Interviewer: What chemical problem does this site pose?

Designer: The target, a DUF2914 domain-containing protein from Myxococcota, presents a largely hydrophobic helical stretch alongside strands that mix small, aromatic and charged residues. A binder has to cover greasy surface without burying charges unpaired.

Interviewer: The target sequence is: MKSTRWIVMGLCLALSSTAFAEAAKGDVAAEVKAGTGVEKRAVVGEGTTFPAGTTVWVWSRVKGAEGSVKHVWKRDGNPVWTATLRVGSRLWSTQSRRTIPKAGAWEVDVQTADGASIGTIAFTVQ

The starting minibinder, 85 residues long, is: SDSIIIIQLIIVEYQKIILVIQLFKLIKERERLIKNIYKNNKGSKNVESSVKRYTKSYNKRIKASKISIIKLQIVSLILIILLLD

In silico complex, binder last:
Amino acid sequence: MKSTRWIVMGLCLALSSTAFAEAAKGDVAAEVKAGTGVEKRAVVGEGTTFPAGTTVWVWSRVKGAEGSVKHVWKRDGNPVWTATLRVGSRLWSTQSRRTIPKAGAWEVDVQTADGASIGTIAFTVQ
Amino acid sequence: SDSIIIIQLIIVEYQKIILVIQLFKLIKERERLIKNIYKNNKGSKNVESSVKRYTKSYNKRIKASKISIIKLQIVSLILIILLLD
């Protein structure tokens, strides 16, 4: 009777720990910013409007992803370029850049390797 | 002893609170993403496909969070039964 109690308590501890860990594992997110450069893992010249001819840097700080993430660059809603970027740890800063010669509406979507969006930034080139 | 069971129950209830907060955060983030997709793709024929594709990871994570909360609720009930026994 009392041995059964200790066994059940041990199973409850194991089940609660695994259930909590599994839910926490799936918490993937990204903070996304656009600017004119990246220094010391931070965006420089942050903004949402840039002159034509600017090399725009899109920086993302990714939490909870493993392996890689993508930056999908879209012009006027159409994907034009995908950068595949390594993620080395559970909290990882990475960036991509593109020189944009002409005016347009841009969006960069940060996606997991399986294509799920975890963050986005929109900017205008004028 | 009952003291150990009570401590374990307190921990499980705390874990449930954390996961409920995480669940609401995930749902809110998914809602924001959907709004951005519609904002950026006004009049696009592919907007529903884009919503499905871009929310896939959030839907999986929300389901997993719900399942884990249910598992913790079952554990809570088992611990309460042990206290009553």

How are swaps in the binder judged?

Designer: Each candidate is compared with the template, the best design so far. All structures and outcomes are computed predictions, not laboratory measurements.

Interviewer: What comes of leucine 33 to threonine with arginine 61 to lysine?

Designer: The starting design has no reliable placement on the target, so neither original residue has known partners. The candidate ranks about the same, its placement is equally uncertain, and the template stays.

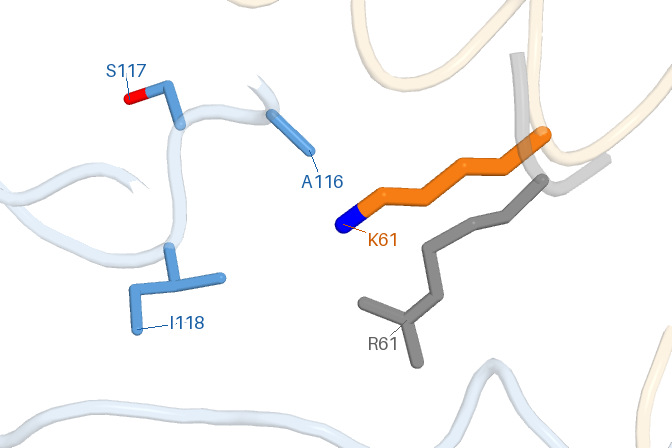
Arginine 61 to lysine near target Ala116, Ser117 and Ile118, with the old side chain overlaid in gray, the new one orange and the target blue. Only one of the repeated predictions is pictured each time, with dashes for its possible hydrogen bonds; some don't hold up in repeat predictions, and the text doesn't count them.

Interviewer: And glutamine 15 to lysine?

Designer: This adds a charge on the first helix, where Gln15 has no assignable contacts. Predicted affinity is lower, and there is no dependable pose to explain why.

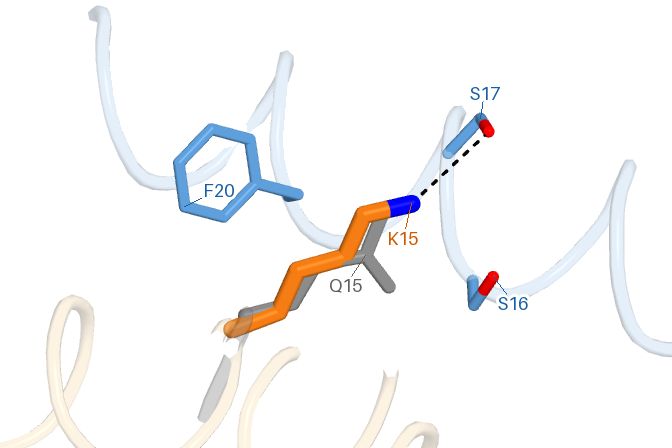
Glutamine 15 to lysine, overlaid near target Ser16, Ser17 and Phe20.

Interviewer: What about valine 75 to leucine?

Designer: Val75 is on the second helix, its partners also unresolved. The candidate ranks worse. Leucine's extra length may fit less well, but no contacts confirm that.

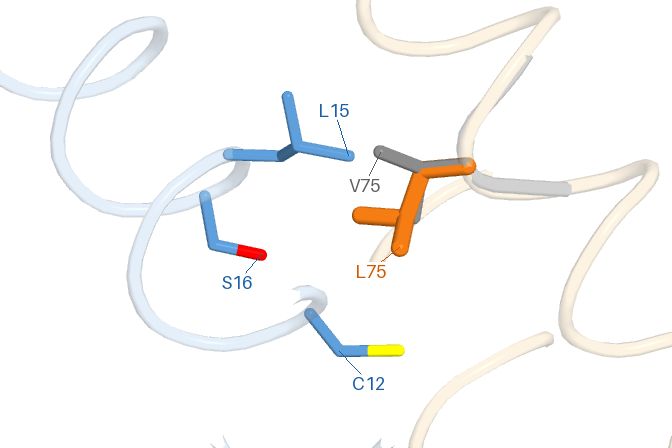
Valine 75 to leucine, overlaid near target Cys12, Leu15 and Ser16.

Interviewer: How does glutamine 22 to methionine fare with serine 68 to glutamine?

Designer: These sit on the first and second helices respectively, without defined contacts. Predicted affinity is higher, and this becomes the template. A credible pose emerges, with Met22 against target Ala24 and Asp27, and Gln68 against target Ala19, Glu22 and Ala23. Long, flexible side chains plausibly fill the space over those small alanines, though neither swap can take the credit alone.

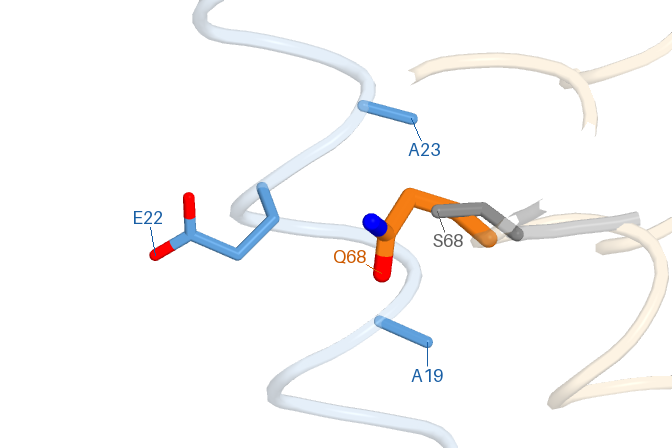
Serine 68 to glutamine, overlaid near target Ala19, Glu22 and Ala23.

Interviewer: What does methionine 22 to arginine do?

Designer: Met22 rests on target Ala24 and Asp27. With arginine the design ranks worse and its pose becomes uncertain. Despite the nearby aspartate, this spot seems to prefer nonpolar packing, which also fits the poorer showing with glutamine.

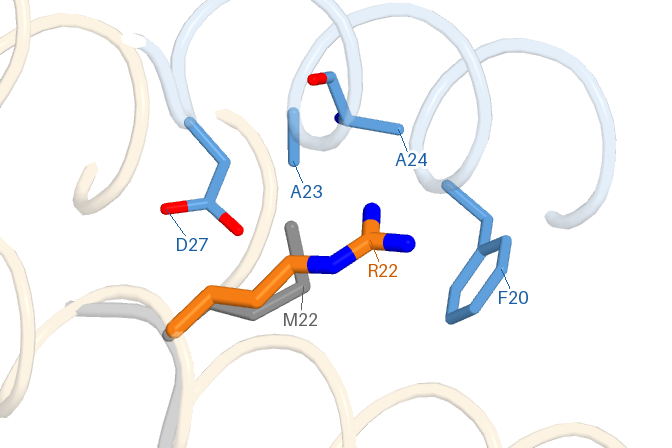
Methionine 22 to arginine, overlaid near target Phe20, Ala23, Ala24 and Asp27.

Interviewer: And glutamine 15 to lysine with serine 50 to isoleucine?

Designer: In this template Gln15 lies against target Phe20, while Ser50, on the second helix, has no consistent partner. Predicted affinity is far lower, and no clear pose remains. Either swap could be responsible.

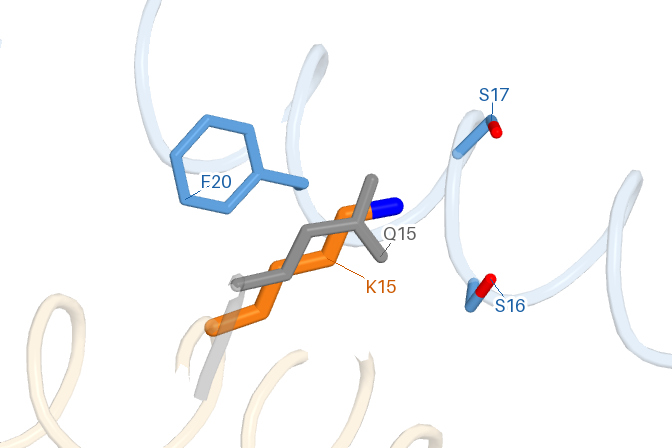
Glutamine 15 to lysine beside target Ser16, Ser17 and Phe20.

Interviewer: What happens with arginine 30 to tyrosine?

Designer: Arg30, on the first helix, makes no lasting contact with the target. The candidate ranks worse and cannot be placed reliably. The contacts don't explain this.

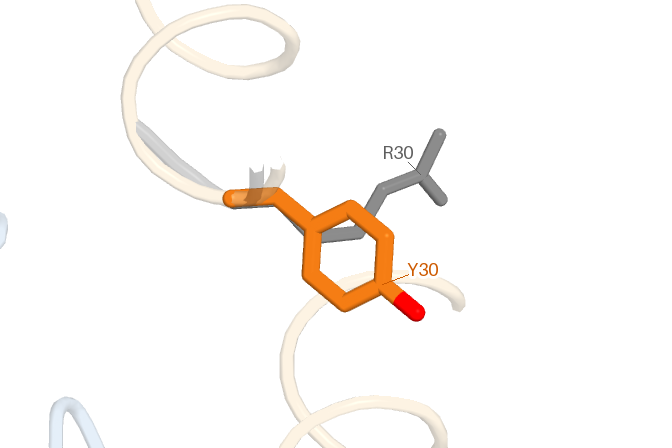
Arginine 30 to tyrosine, with no target residue close enough to show.

Interviewer: How about leucine 26 to methionine with arginine 32 to glutamine?

Designer: On the first helix, Leu26 grazes target Gly26, and Arg32 just reaches target Glu31. The pair ranks far worse, with an unresolved pose. Such light contacts hardly account for so large a drop.

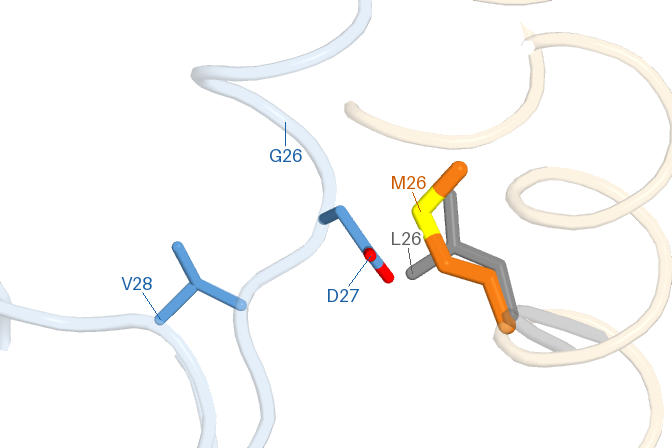
Leucine 26 to methionine, overlaid near target Gly26, Asp27 and Val28.

Interviewer: What does glutamine 15 to lysine do alone in this template?

Designer: It replaces the neutral amide lying on target Phe20. Predicted affinity is far lower and the placement is doubtful, so this swap needs no help from position 50 to do harm. A positive charge is probably costly to bury against this hydrophobic patch.

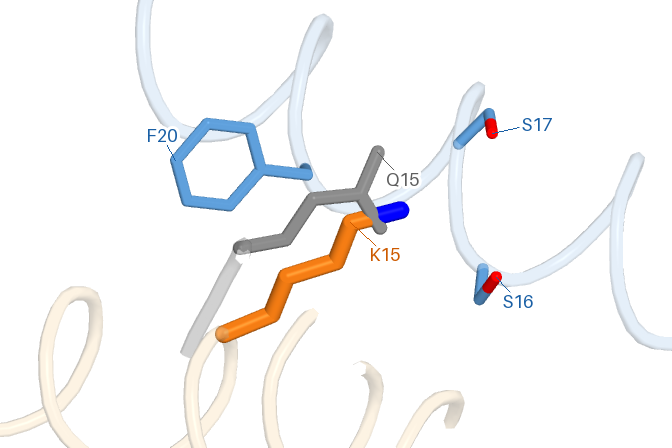
Glutamine 15 to lysine, with target Ser16, Ser17 and Phe20.

Interviewer: And lysine 25 to tyrosine with leucine 79 to tyrosine?

Designer: Lys25 forms a salt bridge with target Asp27, and Leu79, late in the second helix, covers target Cys12. This ranks far worse, leaving no trustworthy pose. Removing the charge pair or crowding the cysteine with a bulky ring could each contribute.

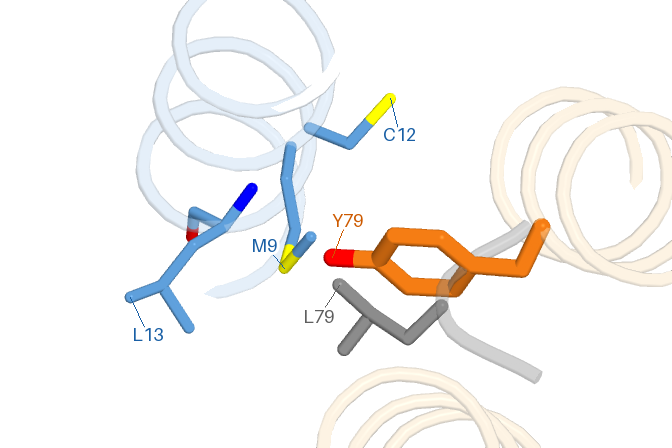
Leucine 79 to tyrosine beside target Met9, Cys12 and Leu13.

Interviewer: What follows from aspartate 2 to glutamate with arginine 53 to phenylalanine?

Designer: Asp2, at the binder's beginning, pairs with the charge of target Arg5, while Arg53 brushes target Glu107. Predicted affinity is lower, and the new contacts are unclear. The longer acid may misalign the salt bridge, or phenylalanine may suit its charged surroundings poorly.

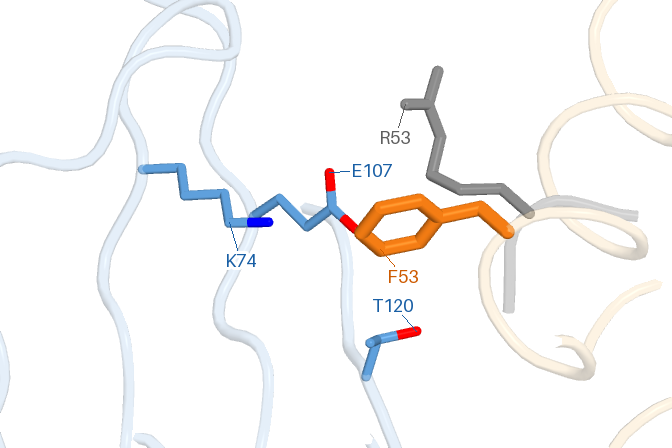
Arginine 53 to phenylalanine, overlaid near target Lys74, Glu107 and Thr120.

Interviewer: What about methionine 22 to histidine with glutamine 68 to serine?

Designer: Met22 meets target Ala24 and Asp27, and Gln68 spans target Ala19, Glu22 and Ala23. The candidate ranks worse and loses its defined pose. That is consistent with poorer coverage of the alanines, though the two effects can't be separated.

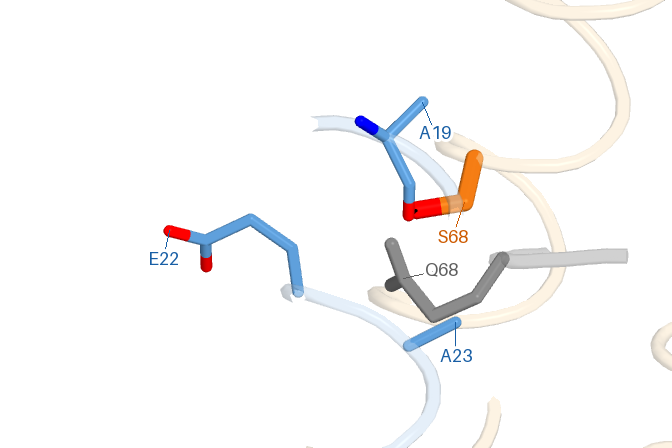
Glutamine 68 to serine beside target Ala19, Glu22 and Ala23.

Interviewer: And glutamate 29 to lysine with leucine 82 to glutamine?

Designer: Glu29 skims target Ala29, and Leu82, near the binder's end, sits against target Val8. Predicted affinity is far lower, with no settled placement. A polar amide probably partners valine poorly, but the charge reversal may matter too.

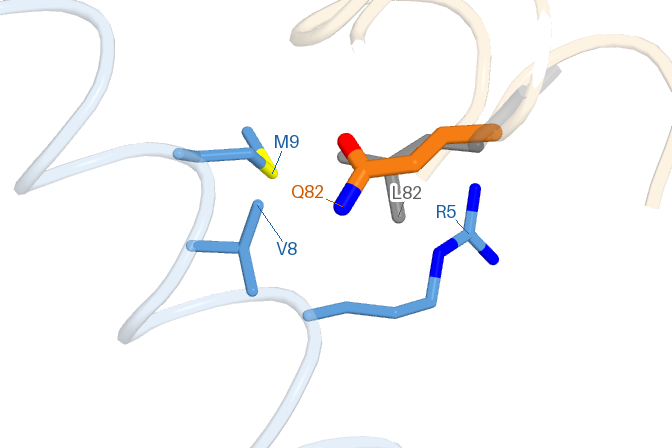
Leucine 82 to glutamine, overlaid near target Arg5, Val8 and Met9.

Interviewer: What comes of glutamate 29 to glutamine with asparagine 41 to leucine?

Designer: Glu29 has that glancing contact with target Ala29, and Asn41, further along the first helix, has no regular partner. This candidate ranks far better and becomes the template. Gln29 still only skims the alanine, but Leu41 settles onto target Ala105, Glu107 and Ala122 in the strands.

Elsewhere, binder Asn40 now meets target Thr48 and Ala122, and binder Ser50 hydrogen bonds to target Glu107. Binder Lys25 loses its salt bridge to target Asp27, and binder Ser57 its hydrogen bond to the backbone of target Ser117. Leucine may provide a hydrophobic anchor on the strands, but removing the glutamate's charge could also help, so the gain belongs to the pair.

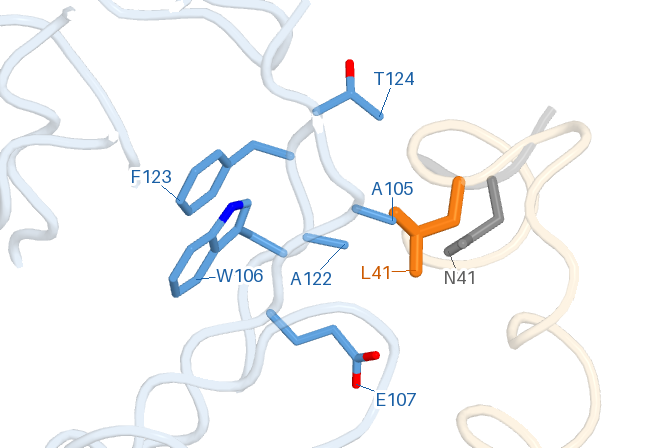
Asparagine 41 to leucine, overlaid near target Ala105, Glu107, Ala122 and their neighbours.

Interviewer: How does asparagine 36 to serine fare?

Designer: Asn36, on the first helix, has no persistent contact with the target. Predicted affinity is higher, and the swap joins the template. Serine has no steady partner either, so the contacts leave the gain unexplained.

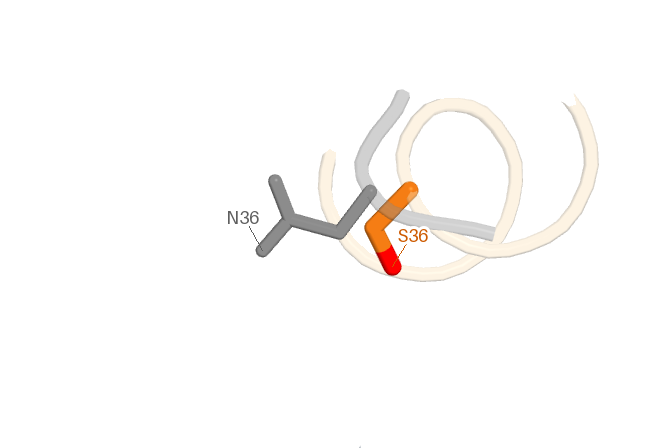
Asparagine 36 to serine, with no target residue near enough to draw.

Interviewer: And glutamine 8 to methionine with glutamine 15 to lysine?

Designer: Gln8 hydrogen bonds to the backbone of target Met9, and Gln15 rests on target Phe20. The candidate ranks far worse, with no reliable pose. Methionine's side chain cannot donate that hydrogen bond, but lysine at 15 is already damaging alone in earlier templates, so the cost at position 8 is unknown.

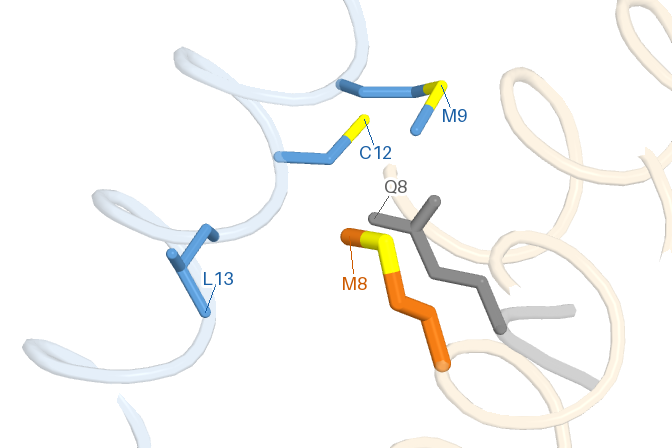
Glutamine 8 to methionine beside target Met9, Cys12 and Leu13.

Interviewer: Which design comes out best overall?

Designer: The one carrying Met22, Gln29, Ser36, Leu41 and Gln68. It ranks far better than the start, and its interface is confidently predicted. Its sequence is: SDSIIIIQLIIVEYQKIILVIMLFKLIKQRERLIKSIYKNLKGSKNVESSVKRYTKSYNKRIKASKIQIIKLQIVSLILIILLLD

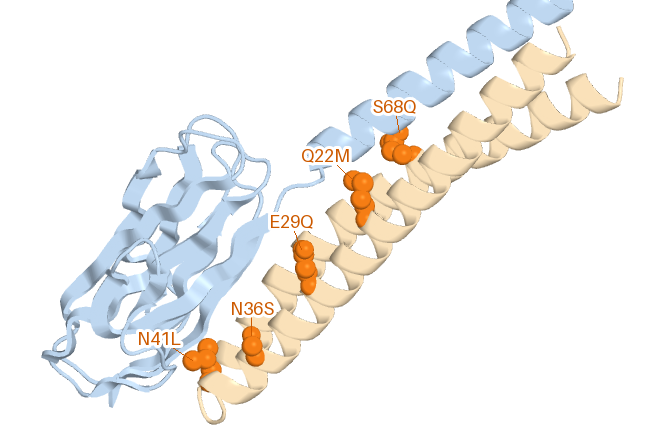
The final complex, with the target pale blue, the binder pale orange and side chains that differ from the start as orange spheres.

Interviewer: What does this target want from a binder?

Designer: The predictions favor mostly nonpolar cover along the target's helical stretch. Binder Ile4 and Ile5 meet target Met9, binder Ile18 and Leu19 meet target Phe20, binder Val75, Ile78 and Leu79 surround target Cys12, and binder Leu82 covers target Val8. Long, neutral side chains suit binder positions 15, 22 and 68, while binder Asp2 answers the charge of target Arg5.

On the strands, they favor an aliphatic residue at binder position 41, over target Ala105 and Ala122, with hydrogen bonds nearby. Binder Ser50 and Tyr54 reach target Glu107, Tyr54 also reaches target Lys74, and binder Asn40 and Arg61 engage the target's backbone. Many of these roles rest on the modelled pose alone.

The clearest thing to avoid is lysine at binder position 15, followed by arginine at 22, tyrosine at 30 and, in the starting design at least, leucine at 75. Tyrosine at 79 and glutamine at 82 are suspect too, though each appears only alongside another swap.